A nanobody against a Microviridae nonstructural protein

An arginine stood on the helix that ran through this binding site, one turn from an aspartate, so that opposite charges lay side by side next to a hydrophobic patch formed by helix and strands. The target was a nonstructural protein from an unclassified member of the Microviridae, possibly a single domain of it, and the binder was a nanobody. All structures and binding outcomes here came from prediction, and none was measured in an assay.

Target sequence: MPDYRNKRMKVIVCIKDTAARVYGVPFVVQAAAQAVRSLRDEVNSKDSTSDVCKHPSDFELYELATFDEDSGNIAPFELPQLLCRAKDLKESD

Starting nanobody: QVQLVESGGGLVQPGGSLRLSCAASRSISDFNYVGWYRQAPGKERESVASHRVLFGTNYADSVKGRFTISRDNAKNTVYLQMNSLKPEDTAVYYCTTKPFFADEPSWGQGTQVTVSS

Predicted structure:
């Protein structure tokens, strides 16, 4: 929560399909931790039929840029920054 | 804890439209998931429309092209626009949300939609 103290500075994230070598639709979140939690919940969902849930080894989560809601400025990183791999979020049953 | 209050249900003729509203007690910008489910008498509760961060918007095949989920963050409200209603759409409709760090989703009490001549 300390990382969220500037509510106007957001991050842009997306999931990469490493088998297809394609980045997915980008999303804006308040912080990278929210995106990691969203992916963790999806990978461990008992009700999901998503490709991420079925094949977590193929998917990685990246941070692409910061987004300043006050100015409209998007500041991309030089390269997408790997946040985590979906397979590493799978919880033991 | 998030409290959810649905409104906008009622009786409508086939081919008609309704807009359901779901007012949340907290900012909806903190939600990983917002969605609408419905349950008809004698049937299992089913997902109708949803939006998940990272995974986008999804609709049940039976409502695709007729229903639209949307949100207004300033009003902390999620909507379901229901067009071209059919008798098969008769059900109790439930709003559900899940904040990013909650362990379980929150549910509303439901609103009745009846499509009948």
């Amino acid at each position: 929560m300390p990382d969220y103290r500037n509510k106007r500075m957001k991050v842009i994230v997306c999931i990469k399909d490493t088998a297809a070598r394609v980045y997915g639709v980008p999303f804006v979140v308040q912080a990278a931790a929210q995106a990691v939690r969203s992916l963790r919940d999806e990978v461990n969902s008992k009700d999901s039929t998503s490709d991420v849930c079925k094949h977590p080894s193929d998917f990685e989560l990246y941070e692409l840029a910061t987004f300043d809601e006050d100015s409209g400025n998007i500041a991309p990183f030089e390269l997408p920054q790997l946040l985590c791999r979906a397979k590493d979020l799978k919880e033991s049953d | 804890q998030v409290q959810l209050v649905e409104s906008g249900g009622g009786l409508v003729q086939p081919g008609g439209s309704l807009r359901l509203s779901c007012a949340a007690s907290r900012s909806i910008s903190d939600f990983n998931y917002v969605g609408w489910y419905r349950q008809a008498p004698g049937k299992e509760r089913e997902s109708v429309a949803s939006h998940r961060v990272l995974f986008g918007t999804n609709y049940a095949d039976s409502v695709k092209g007729r229903f639209t989920i949307s949100r207004d963050n300033a009003k902390n409200t999620v909507y379901l626009q229901m067009n071209s209603l059919k008798p098969e759409d008769t059900a109790v409709y439930y709003c559900t949300t899940k904040p990013f760090f909650a362990d379980e989703p929150s549910w509303g009490q439901g609103t009745q939609v009846t499509v009948s001549s």

Numbering runs sequentially along each chain and follows no antibody scheme. In the starting model, the nanobody's CDR3 met that arginine, R37, with a salt bridge from D103 and a backbone hydrogen bond from A102. Beside them, K98 paired with target D41, while F100 and F101 lay against the helix around target Q34. CDR2 put L54 and F55 on the hydrophobic patch around target I15, and both N32 in CDR1 and the backbone of V53 hydrogen-bonded to target S38. Each mutant was made from the best design so far, the parent, and compared with it.

In the F55L mutant, predicted binding was far weaker than in the parent. The phenylalanine in CDR2 had rested against target I15, E42 and V52, and with leucine there the nanobody could not be placed reliably. Leucine is hydrophobic too, so the size or flat face of the ring probably mattered.

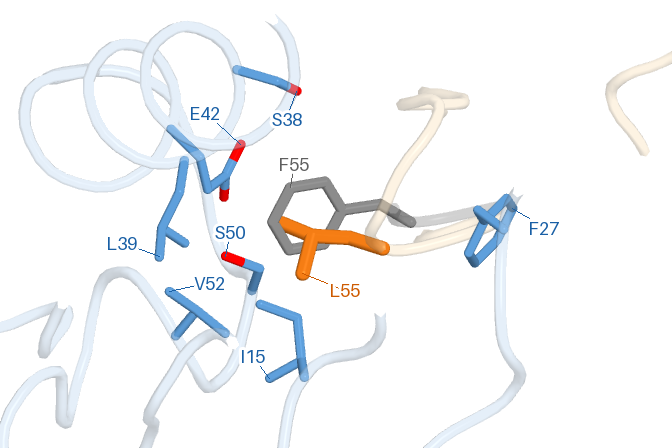
F55L among target residues including I15, E42 and V52, with the old side chain gray, the new one orange and the target's residues blue. Only one of the repeated predictions is pictured each time, with dashes for its possible hydrogen bonds; only those that persist from model to model count as bonds in the text.

After V53I and L54V in CDR2, the predicted affinity was much lower, again without a dependable binding mode. V53 had offered its backbone to target S38, and L54 had reached I15, F27, A35, L39 and L61. A shorter valine might not span that patch, but the two substitutions were not tested apart.

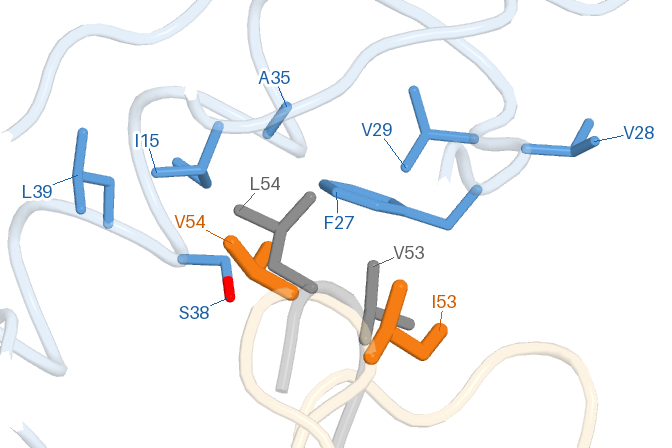
V53I and L54V near target I15, F27, A35, S38 and L39.

For R52K, also in CDR2, the prediction was that binding improved. The arginine had only grazed target F27 and E42, whereas lysine formed a salt bridge with E42. The charge was unchanged, which suggests that the slimmer side chain placed it better. The gain came even though V53 lost its hydrogen bond and L54 drew away from target L39 and L61. This mutant became the parent.

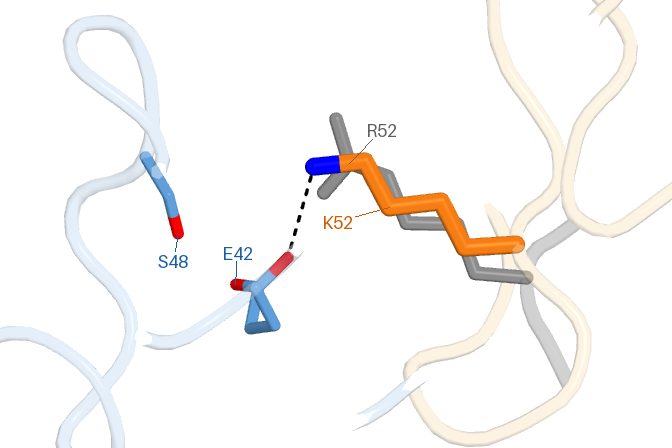
R52K with target E42 and S48.

When D30L and F55V were introduced into that parent, modelled binding was greatly weakened, and no trustworthy pose emerged. D30 in CDR1 had scarcely met target Q30, while F55 had by now covered target L39 as well as I15, E42 and V52. Losing the ring was the likelier cause, though D30L may have contributed.

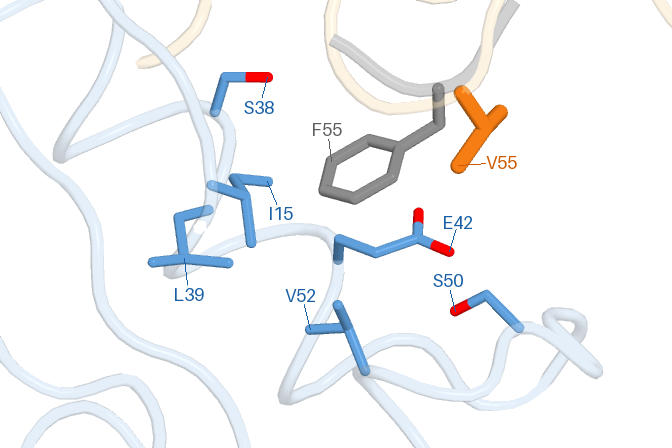
F55V near target I15, L39, E42 and V52, with the mutant laid onto the earlier design's pose.

With F55Q installed, the nanobody was predicted to be a far inferior binder, and its position on the target was again uncertain. Glutamine has reasonable length, but its polar amide is presumably a poor replacement for a ring lying against aliphatic side chains.

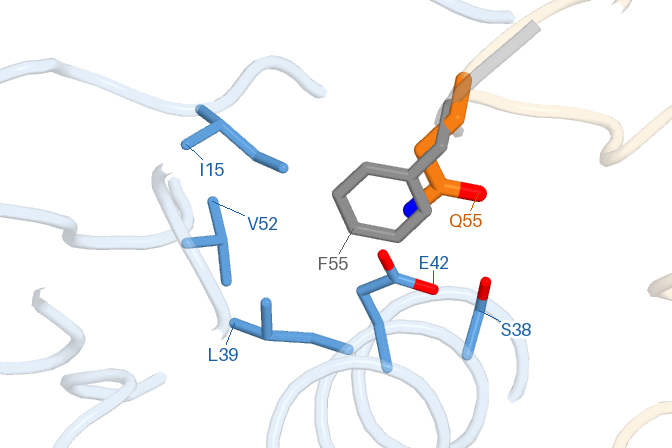
F55Q near target I15, L39, E42 and V52, with the mutant laid onto the earlier design's pose.

N58K in CDR2 and P99E in CDR3 together sent predicted binding up. Neither position held a steady contact with the target before or after. Elsewhere, V53 regained its backbone bond to target S38, and L54 exchanged target F27 and S38 for L61. The loops may have settled differently, but neither substitution could be credited alone. Both were carried forward.

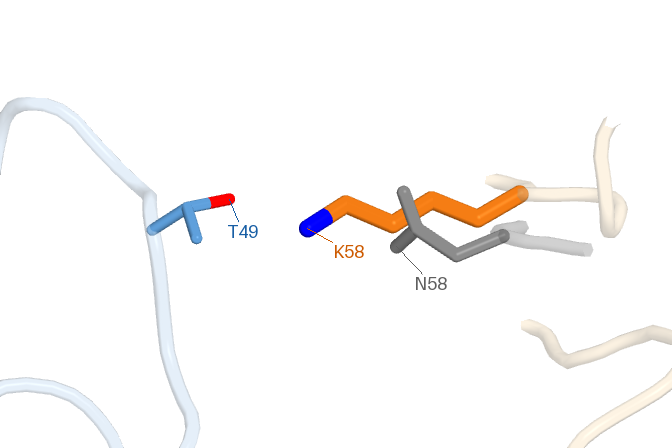
N58K with target T49.

In the I28L mutant, the computed association was stronger than in the parent. This CDR1 position made no lasting contact with the target as either isoleucine or leucine, so the contacts did not explain the gain. An effect on the loop's own shape is one possibility. L28 was kept in the new parent.

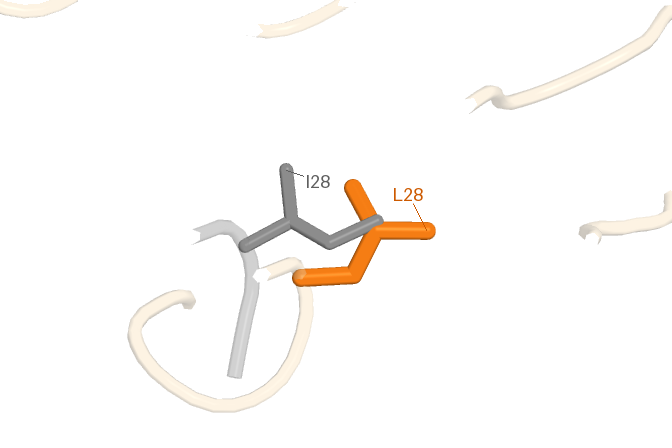
I28L, with no target residue close enough to be drawn.

After N32H in CDR1, the expected affinity was much lower. Histidine hydrogen-bonded to target S38 and lay against it just as asparagine had, and the only other change was that K98 moved away from the like charge of target R37. Neither observation accounted for the loss, and keeping a hydrogen bond was evidently no guarantee of an equivalent design.

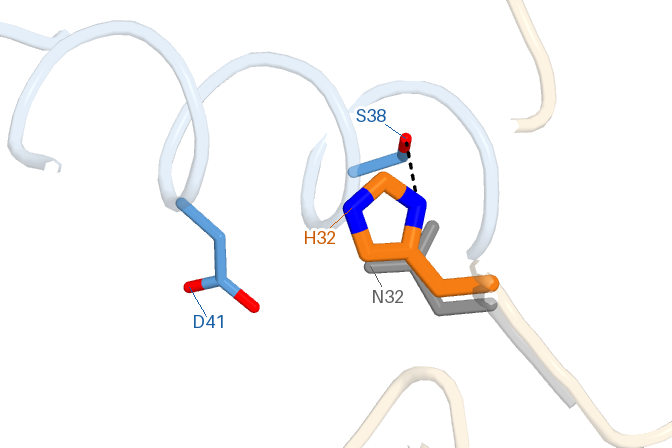
N32H with target S38 and D41.

For G56A in CDR2 combined with F101I in CDR3, predicted binding worsened sharply. F101 had covered target A33, Q34 and R37, and G56 had brushed F27, but neither replacement kept a steady contact. New contacts from S29 to target Q34, V53 to S38 and L54 to F27 did not compensate. The missing ring was a plausible cause, although the alanine could also have strained CDR2.

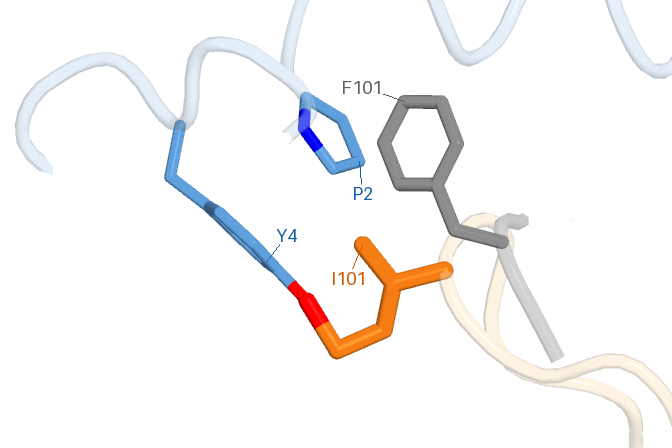
F101I with target P2 and Y4, with the old binder laid onto the new pose.

When N32A and F55R were introduced, modelled binding was weakened. Alanine could not make the side-chain hydrogen bond to target S38. Arginine only skimmed target E42, S50 and V52, forming no salt bridge and leaving the ring's contacts with I15 and L39 unreplaced. L54 traded target L61 for L39, and V53 lost its backbone bond. With both loops altered, the cost could not be apportioned.

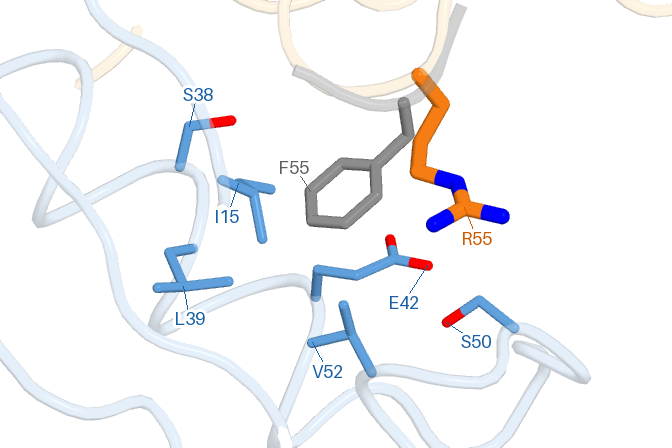
F55R near target I15, L39, E42, S50 and V52.

With F55V and F100G installed, the nanobody was predicted to be a much poorer binder, and it shifted on the target. Valine retained only target E42 of the ring's partners, and glycine gave up the packing against Q34, barely reaching R37 and D41. N32 moved its hydrogen bonding from target S38 to Q34, which S29 also engaged, and K98 lost its salt bridge to D41. Removing a ring from each loop seemed to let the interface slide.

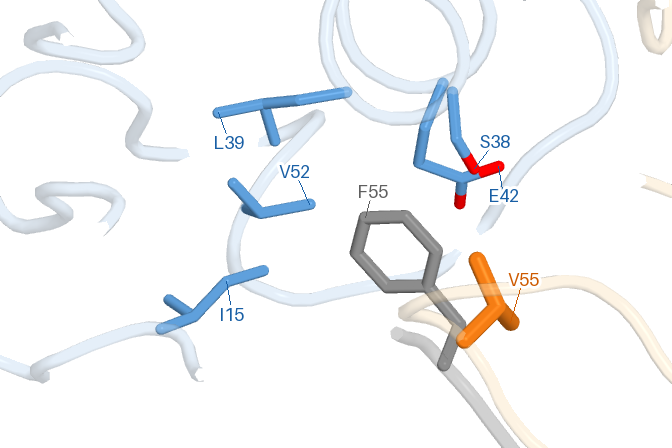
F55V near target I15, S38, L39, E42 and V52.

K52Y brought predicted binding down. The uncharged tyrosine lost the salt bridge to target E42 and found no steady partner. K58 took over the pairing with E42, while L54 moved from target L61 toward F27 and S38 and V53 lost its hydrogen bond. A charge supplied from another position was apparently not enough to make up for these changes.

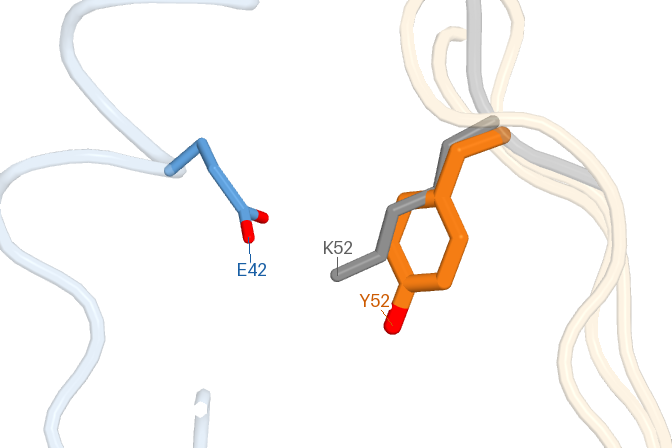
K52Y with target E42.

In the K52R mutant, which restored the original residue, the modelled interaction was weaker than in the parent. Arginine once more only grazed target F27 and E42, and the salt bridge disappeared with no other change in contacts. This supported the idea that E42 called for the geometry of lysine as well as its charge.

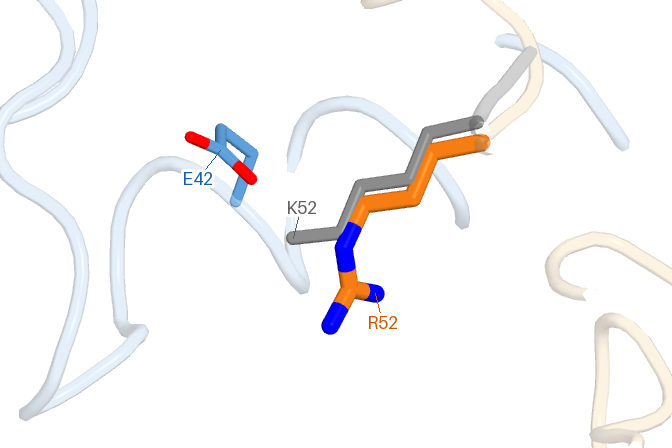
K52R with target E42.

After F100P in CDR3, the predicted affinity was far lower. Proline still lay against target Q34 and added a backbone hydrogen bond to R37, but its neighbor F101 lost Q34. In CDR1, N32 left target S38 for Q34 and D30 bonded to Q30, while V53 leaned onto S38. The phenylalanine may therefore have mattered mainly for holding the surrounding residues in register along the helix.

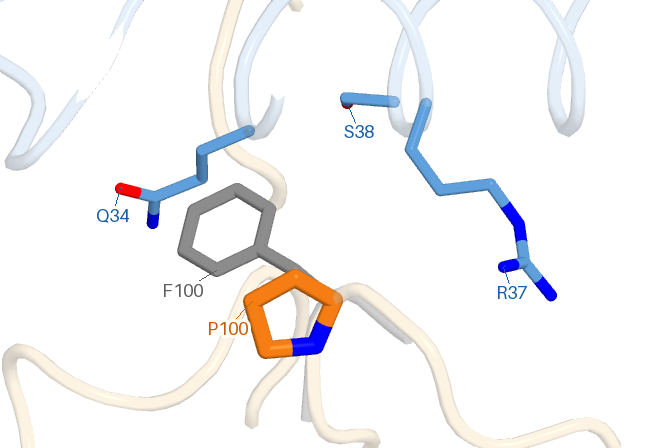
F100P with target Q34, R37 and S38.

For F101E, the prediction was that binding worsened. A glutamate near target R37 might have formed a salt bridge, but it made only glancing contact, and the ring's packing against A33, Q34 and R37 was gone. This stretch of helix appeared to favor a broad nonpolar face over a complementary charge.

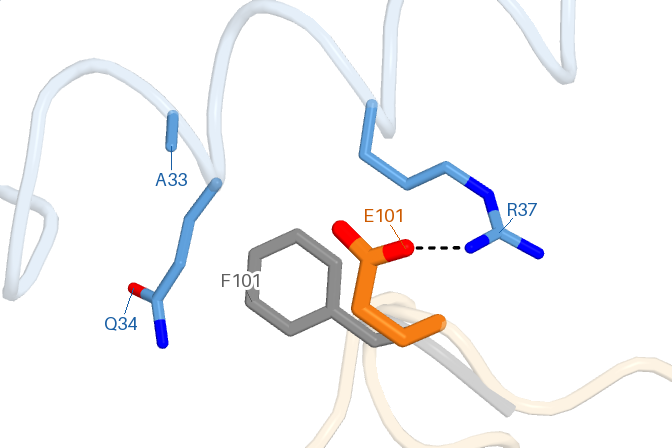
F101E with target A33, Q34 and R37.

When F101T was introduced, computed binding was greatly weakened. The small threonine also hardly reached target R37 and left A33 and Q34 uncovered. A new backbone bond from F100 to target R37 and contact between L54 and L39 did not rescue it. Lost coverage of the helix fitted all the replacements of F101, though the contacts did not show why threonine fared worse than glutamate.

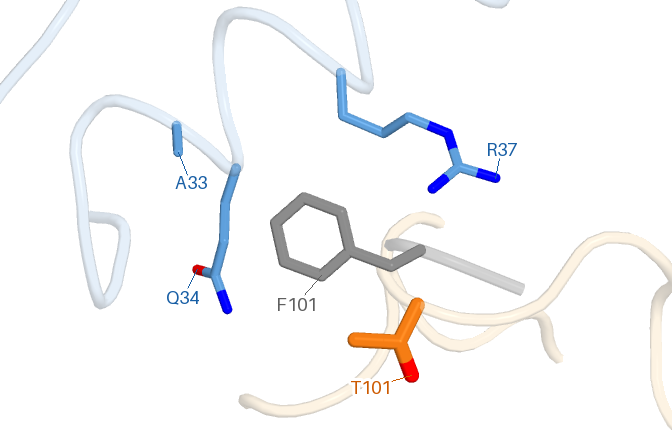
F101T with target A33, Q34 and R37.

With N32K installed, the nanobody was expected to be an inferior binder. Lysine abandoned target S38 for a salt bridge with D41, but K98 lost its own bridge to that aspartate, and A102 lost its backbone bond to R37. L54 picked up target L39. The new lysine seemed to compete for a partner already taken, unsettling CDR3.

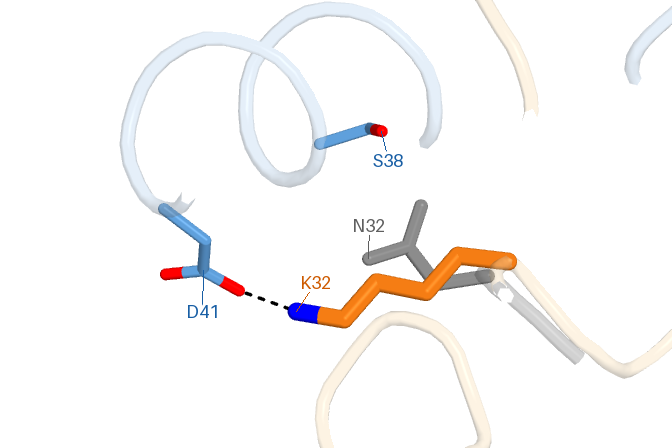
N32K with target S38 and D41.

F100V and A102G in CDR3 sent predicted binding far down. Valine kept contact with target Q34, and both new residues made backbone bonds to R37. Yet F101 came off target A33 and Q34, and N32 switched its hydrogen bond from S38 to Q34, despite added packing by V53 and L54. The pattern resembled F100P and pointed to the loss of the ring, although glycine may also have loosened the loop.

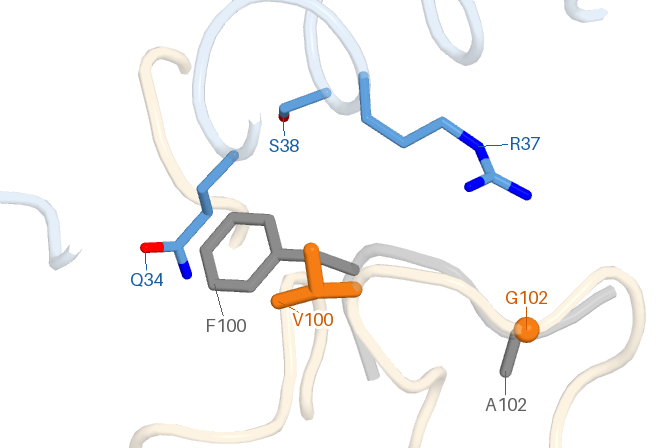
F100V and A102G with target Q34, R37 and S38.

In the mutant carrying N32E and G56R, predicted binding was weaker than in the parent. Glutamate lay against target S38 without the hydrogen bond and brought its negative charge close to D41, while the arginine made no steady contact. D103 lost its salt bridge to target R37, though F100 gained a backbone bond there and L54 reached F27. Repulsion from D41 was a reasonable suspect, but was not isolated.

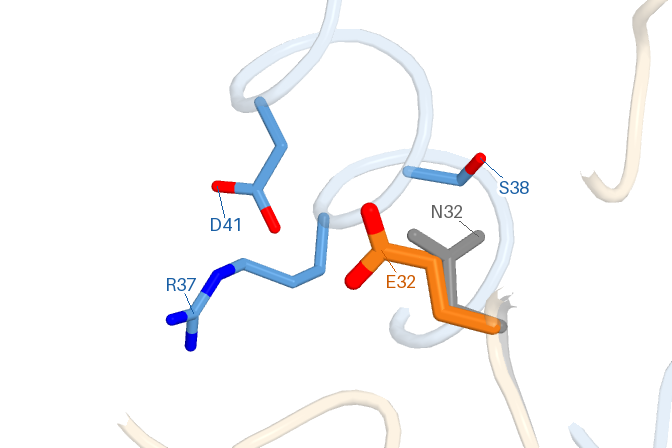
N32E with target R37, S38 and D41.

The best design overall was the parent established by I28L, which also carried R52K, N58K and P99E. It was predicted to bind far better than the starting nanobody, with moderate confidence in the modelled interface. Of its substitutions, only K52 engaged the target steadily.

Final nanobody: QVQLVESGGGLVQPGGSLRLSCAASRSLSDFNYVGWYRQAPGKERESVASHKVLFGTKYADSVKGRFTISRDNAKNTVYLQMNSLKPEDTAVYYCTTKEFFADEPSWGQGTQVTVSS

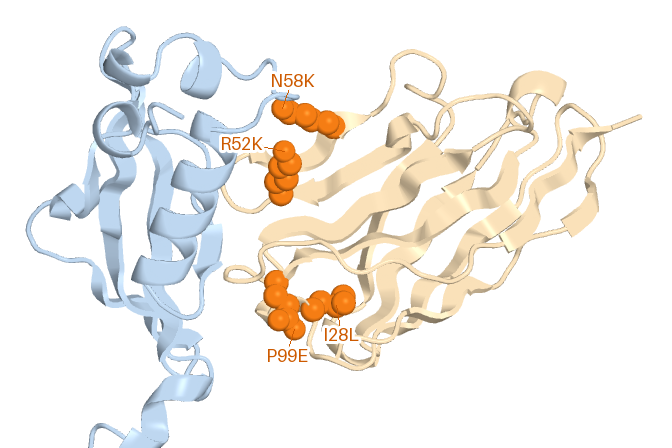
The whole final complex, with the target pale blue, the binder pale orange and the side chains that differ from the start shown as orange spheres.

The predictions favored a binder that covered the target's helix and adjoining hydrophobic patch with large nonpolar side chains. That meant phenylalanine at binder position 55 against I15, L39, E42 and V52, leucine at 54 against I15, A35 and L61, and phenylalanines at 100 and 101 over A33, Q34 and R37. Around these, they favored lysine at 52 for target E42 and a small, neutral asparagine at 32 for S38. The best design also retained the V53 backbone bond to S38, K98 paired with D41, and A102 and D103 holding R37, although these were not tested individually. Leucine at 28 and the K58 and E99 pair helped in the models without steady target contact. The predictions argued against replacing any of the interface phenylalanines with aliphatic or polar residues, against arginine or tyrosine at 52, and against bulk or charge at 32, even where a substitution offered a new hydrogen bond or salt bridge.